Interviewer: The target is the YlbF family regulator from Eubacterium, with this sequence: MSDTPMELARDIVNLIMESESYQRYKSALEQIISTPEQLEKLKEVISLQNEFGKKRLRGEDDFFLERHVSQNYYKLLLDEDMRDFFKYRKELADTFVSVYNTIADESFVKTLGITLS

The starting nanobody is: QVQLVESGGGLVQAGGSLRLSCAVSGRTFSRLIIGWFRQAPGKEREFVATITPGGSFTLYADSVKGRFTISRDTAKNMVFLQMNSLKIEDTALYYCAVSEFLFGGGLISPDGVDYWGQGTQVTVSS

Backbone model:
Amino acid sequence: MSDTPMELARDIVNLIMESESYQRYKSALEQIISTPEQLEKLKEVISLQNEFGKKRLRGEDDFFLERHVSQNYYKLLLDEDMRDFFKYRKELADTFVSVYNTIADESFVKTLGITLS
Amino acid sequence: QVQLVESGGGLVQAGGSLRLSCAVSGRTFSRLIIGWFRQAPGKEREFVATITPGGSFTLYADSVKGRFTISRDTAKNMVFLQMNSLKIEDTALYYCAVSEFLFGGGLISPDGVDYWGQGTQVTVSS
Repeated sequence: MSDTPMELARDIVNLIMESESYQRYKSALEQIISTPEQLEKLKEVISLQNEFGKKRLRGEDDFFLERHVSQNYYKLLLDEDMRDFFKYRKELADTFVSVYNTIADESFVKTLGITLS
Repeated sequence: QVQLVESGGGLVQAGGSLRLSCAVSGRTFSRLIIGWFRQAPGKEREFVATITPGGSFTLYADSVKGRFTISRDTAKNMVFLQMNSLKIEDTALYYCAVSEFLFGGGLISPDGVDYWGQGTQVTVSS
């Protein structure tokens, strides 16, 4: 049995890494990496998404960048491995957020008597 | 949680027009990519159209391109599908669908959808 919070956290990570979502994410990424042209296209789209995301966080509307990001993103999604990559990356991200929120909610309720609603 | 309520379906003669509406409840409307799918009897749900949060990019299935127009009204949290020159094969249950713009799987297959509406029936008669 795990005796520390860190040991339990590692168990959670191991369980997530054994999931179908992780295996499919890894498989899709491996296929993309093995095709240099596709890997370069993926890097470009991620870079554009990051640039647009930063502008949105600052409250800036950049409709030309939004169009450019979207055109390139949807071009990638014509490929099944790209669809799988983005789908399973999102599922994993949602899982990690869910685990984090559960830990935070339980800690606040137990320690401070505060409901995070 | 996001709730989607479609309206505007009905019976229409071939060659006619309908306008579908989707009311999106939730304060995250501006972060959502929104689209329409449809399901004919005995078939899988298929992509129809999608629009980005800012409205700057739209995408259509080849079968509806030139006849259907997707639009959004951010002030009203509404998305619309204007369907012109309707054909018998457009008969289907039409679903509003949403996904997060930057991190979703895209709105070109059912697998990329985070939330579905209940659907509104469109029936095109000869």

Every structure and every verdict on binding here comes from computation, with nothing measured. What happens when the binder takes E100R and D114N together in CDR3?

Designer: This mutant is predicted to bind more tightly, and it becomes the parent sequence. E100 has no steady partner, whereas R100 forms a salt bridge with target D94. N114 gives up the aspartate's bridge to target K90 and only grazes the surface. Binder F101 also leaves target F52 for A93 and D94. With both changes made at once, neither can take the credit alone.

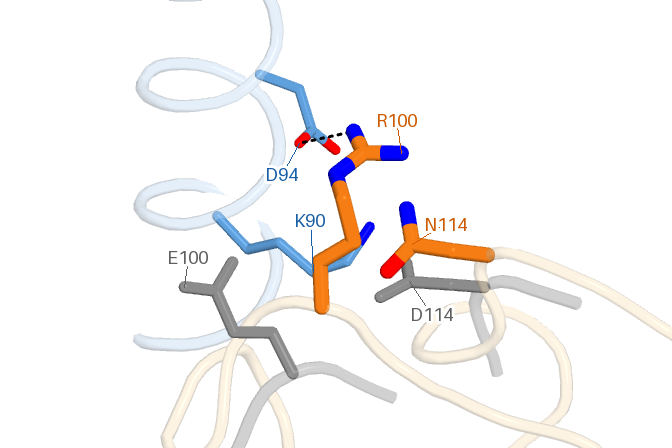
E100R and D114N near target K90 and D94, with old side chains in gray, new ones in orange and target residues in blue. The close-ups each come from a single predicted structure, whose polar contacts are dashed; a bond that most other predictions lack is treated as absent in the text.

Interviewer: What about S56K, in CDR2?

Designer: Predicted affinity falls sharply. The binder's serine hydrogen-bonds to target E66 and to the backbone of F63 and R67. With lysine, the complex cannot be modelled reliably, so I can only infer that a long, flexible, charged side chain fits this spot poorly.

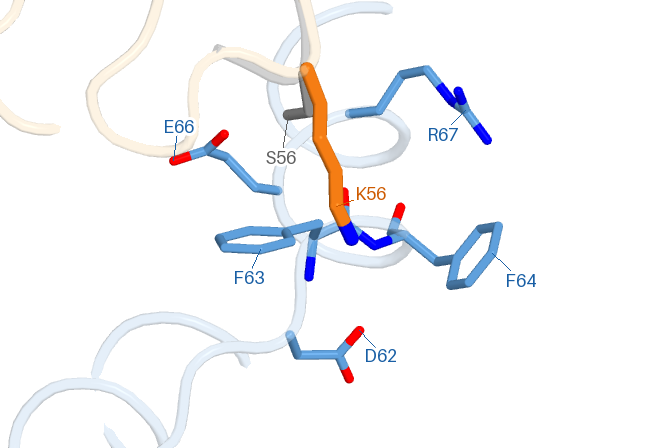
S56K overlaid on the parent's pose, beside target F63, E66 and R67.

Interviewer: How do F103A and N114W fare together in CDR3?

Designer: They are predicted to destabilize the complex greatly. Binder F103 rests against target Q49, F52, V69 and Y73, a broad patch that alanine could hardly cover, while N114 only skims target K90 and D94. Losing the ring is a plausible cause, but the mutant has no dependable pose, and the bulky tryptophan may contribute.

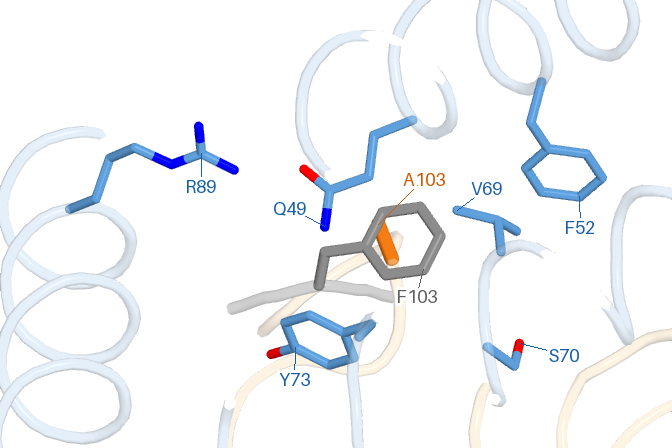
F103A overlaid on the parent's pose, among target Q49, F52, V69 and Y73.

Interviewer: Back in CDR2, what does S56H do?

Designer: It is predicted to boost binding greatly, and it joins the parent sequence. Histidine hydrogen-bonds to target D61 and lies against D61, F63 and E66, while its backbone bonds to E66 and R67. A compact polar ring seems to suit this mix of acidic and aromatic neighbours. Elsewhere, binder S30 regains a backbone bond to target R56, and binder R31 and P53 settle against target L57 and F52, respectively.

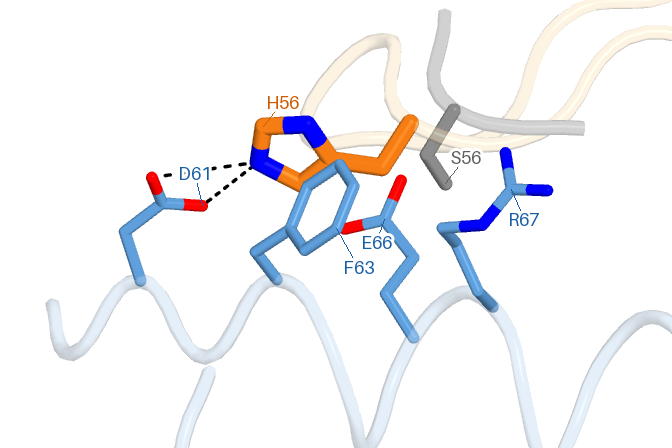
S56H with target D61, F63, E66 and R67.

Interviewer: And R31L, in CDR1?

Designer: Predicted affinity is essentially unchanged, so the parent sequence keeps arginine. Either side chain leans on target R56 and L57, which suggests that this contact depends more on a stretch of hydrocarbon than on charge.

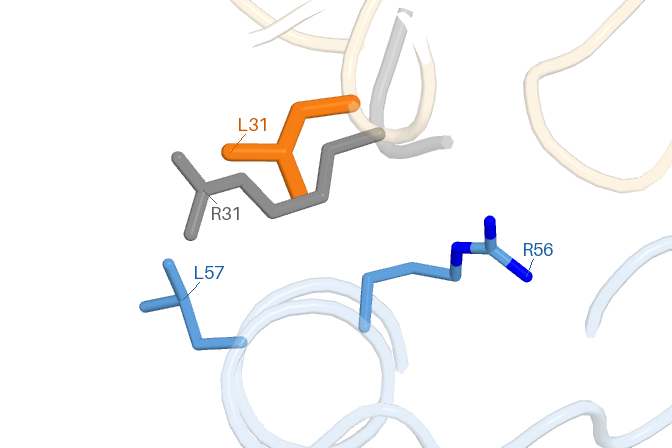
R31L next to target R56 and L57.

Interviewer: Suppose R100E restores the original glutamate in CDR3.

Designer: That mutant is predicted to bind far more weakly. Arginine pairs with target D94 and touches V97; glutamate holds neither, and the neighbouring binder F101 loses both as well. An acid is probably unwelcome so near D94. Since N114 stays in place, this comparison shows that R100 matters in its own right.

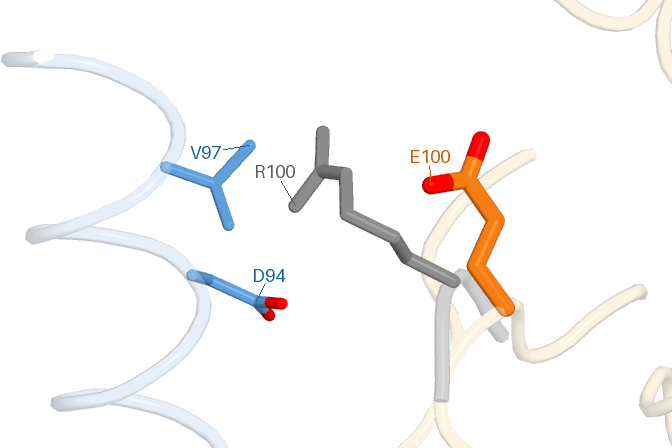
R100E with target D94 and V97.

Interviewer: What about an aromatic there, R100Y?

Designer: It is predicted to diminish binding. Tyrosine finds no lasting contact to replace the salt bridge, and binder F101 comes away from target K90, D94 and V97. Taken with the glutamate result, this suggests that the position needs arginine's positive charge and reach, which bulk alone cannot replace.

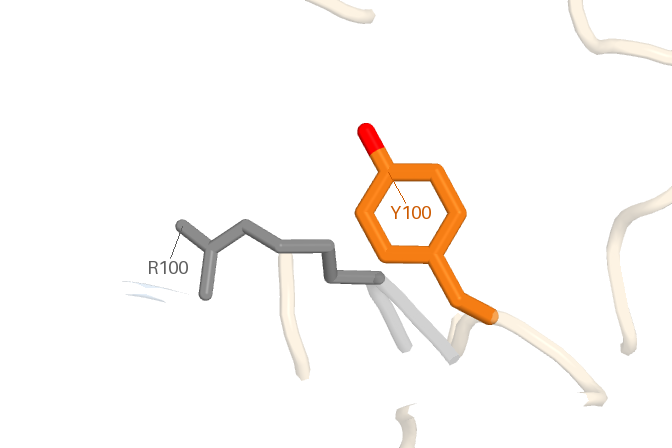
R100Y with the parent binder overlaid on the mutant's pose, and no target residue near enough to draw.

Interviewer: What comes of combining L59E in CDR2 with G104N in CDR3?

Designer: Predicted affinity drops steeply, and no trustworthy pose emerges. In the parent sequence, L59 sits against target Y74, and G104 lightly brushes target Y73, F86 and K90. A charge may spoil the hydrophobic contact, or asparagine may crowd the loop, but the two effects cannot be separated.

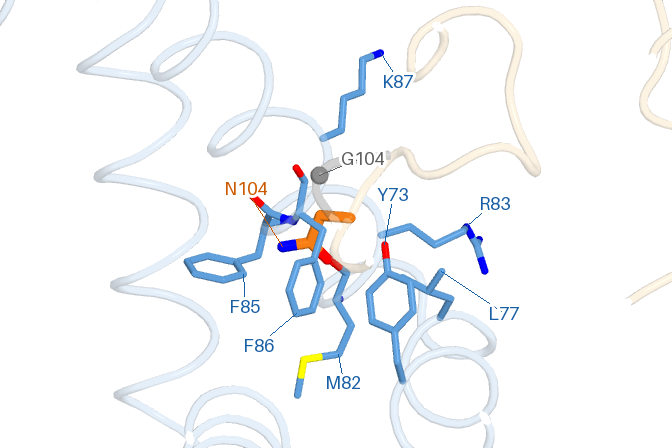
G104N overlaid on the parent's pose, near target Y73, L77 and F86.

Interviewer: And H56I with G104P, in the same two loops?

Designer: The pair is predicted to destabilize the complex severely. Isoleucine cannot supply histidine's side-chain hydrogen bond to target D61, and proline restricts a backbone that glycine leaves flexible. Either could be responsible, and the mutant's placement is too uncertain to say more.

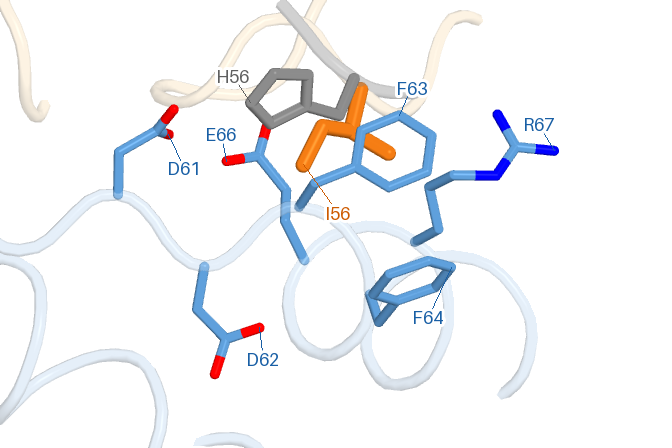
H56I overlaid on the parent's pose, beside target D61, F63 and E66.

Interviewer: How does the binder respond to G54V in CDR2 plus G112A in CDR3?

Designer: It is predicted to bind much more weakly. V54 keeps the backbone bond to target E66 and adds contacts with F52, R56, D61 and F63, while A112, like the glycine, hardly reaches target K90. However, binder H56 loses its hydrogen bond to target D61, and binder R31 and P53 part from target L57 and F52. Valine may gain its contacts by displacing its neighbours, though the alanine could share the blame.

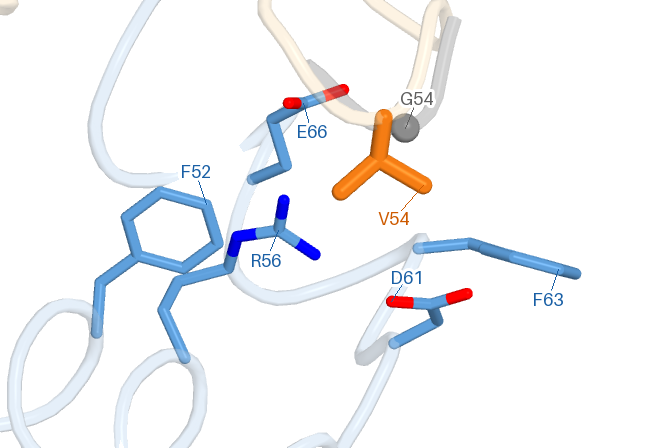
G54V among target F52, R56, D61, F63 and E66.

Interviewer: What does G112L do by itself?

Designer: Predicted affinity falls. Leucine presses against target K90, which glycine scarcely meets, and binder F103 and V113 gain backbone bonds to the target. Yet binder F101 loses target D94 and V97, and F103 loses target F52. The added side chain seems to unsettle the loop's aromatic packing.

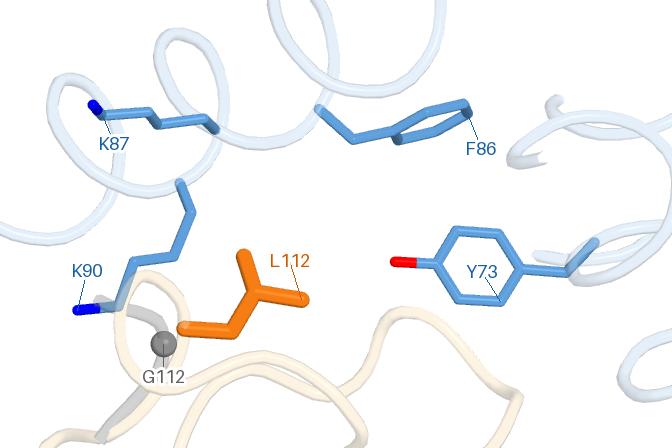
G112L near target Y73, F86, K87 and K90.

Interviewer: Staying in CDR3, what about S99W with V113E?

Designer: Together they are predicted to diminish binding greatly. Both original residues only skirt target K90, so their contacts explain little, and the mutant gives no reliable structure. A large ring or a new charge might distort the loop.

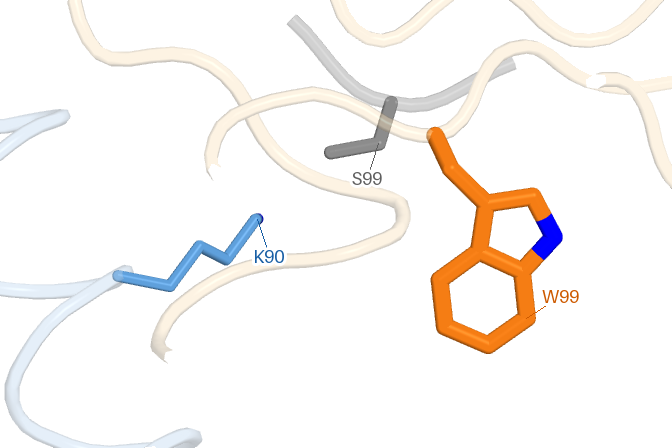
S99W overlaid on the parent's pose, with target K90.

Interviewer: What is the effect of P53L, in CDR2?

Designer: There is a large fall in predicted affinity. Proline rests on target F52, whereas leucine meets target R56 instead. Binder R31 loses target L57, and binder G106 and D111 lose backbone bonds to target Y74 and K90. Losses across all three loops suggest that proline's rigid shape helps seat the whole binder.

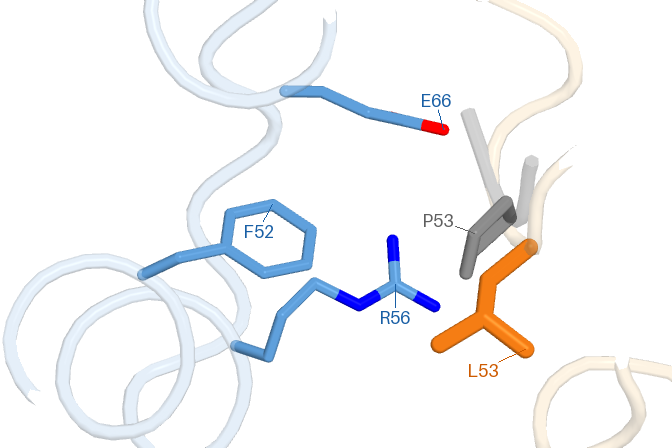
P53L with target F52, R56 and E66.

Interviewer: And S99D, in CDR3?

Designer: It is predicted to stabilize the complex, and the parent sequence takes it on. Where serine hardly reaches target K90, aspartate lies against it and forms a salt bridge, so a short acid appears well matched to that lysine. The loop's backbone bonds also rearrange: binder F103 switches from target Y73 to R89, binder G104 picks up Y73, and binder G112 replaces D111 in bonding to K90.

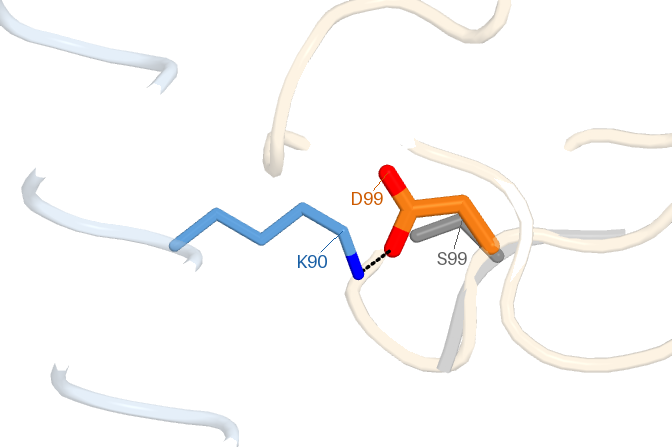
S99D beside target K90.

Interviewer: Further along that loop, what does G106Y give?

Designer: This mutant is predicted to bind more weakly. Glycine's backbone hydrogen-bonds to target Y73 and Y74, and tyrosine trades those bonds for contact with target K87. Binder G105 gains a bond to Y73, but binder F103 loses its bond to target R89. Having no side chain probably lets position 106 lie close to the target helix.

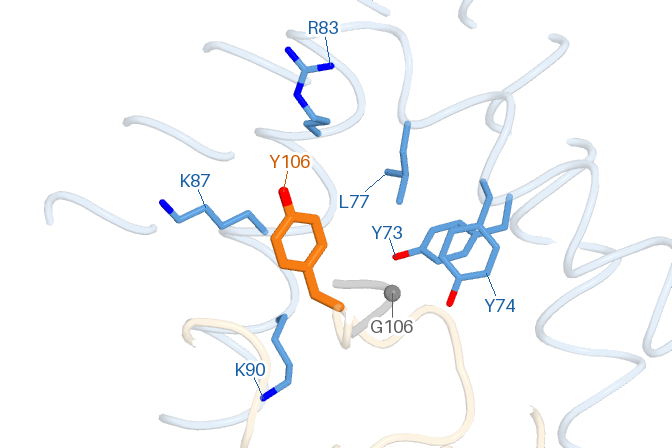
G106Y near target Y73, Y74 and K87.

Interviewer: How about G112P, also in CDR3?

Designer: It is predicted to destabilize the complex greatly. In the current parent sequence, G112 makes a backbone bond to target K90, while proline has no stable contact. The pose shifts, bringing binder T50 onto target Y74 but pulling binder R31 off target R56 and L57, and binder P53 off target F52. Alongside the leucine result, this suggests a need for glycine's small size and flexibility.

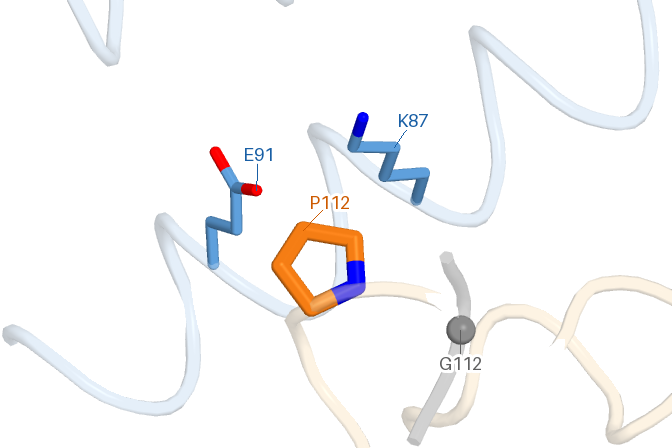
G112P with the parent binder overlaid on the mutant's pose, near target K87 and E91.

Interviewer: Which design comes out best overall?

Designer: The one carrying S56H, S99D, E100R and D114N, which is predicted to bind far more tightly than the starting nanobody. Its sequence is: QVQLVESGGGLVQAGGSLRLSCAVSGRTFSRLIIGWFRQAPGKEREFVATITPGGHFTLYADSVKGRFTISRDTAKNMVFLQMNSLKIEDTALYYCAVDRFLFGGGLISPDGVNYWGQGTQVTVSS

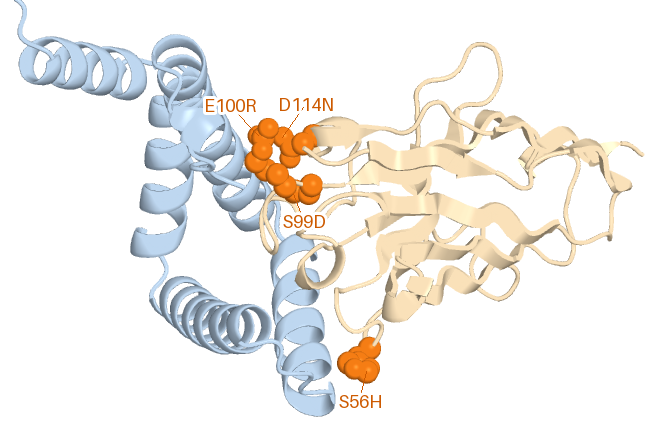
The final complex, with the target in pale blue, the binder in pale orange and the side chains that differ from the start as orange spheres.

Interviewer: So what does this target want from a binder?

Designer: The predictions favor matched charges in CDR3: an acid at 99 for target K90, arginine at 100 for target D94, and D111 opposite target K87. Around them, the binder's aromatic and hydrophobic side chains cover the helices. F101 lies on target A93 and V97, F103 on target F52, V69 and Y73, and F57, L59 and I108 gather around target Y74. In CDR2, the predictions favor proline at 53 and histidine at 56, whose ring both packs and hydrogen-bonds to target D61, while binder T52 and the loop's backbone hold target E66.

They disfavor lysine at binder position 56, glutamate or tyrosine at 100, and bulky or rigid replacements for glycines 106 and 112. Glycines 54 and 104 also look worth keeping, though that evidence comes only from paired changes. Position 31 tolerates leucine. Added bulk deserves caution, because a side chain can gain contacts of its own while its neighbours lose theirs and predicted affinity falls.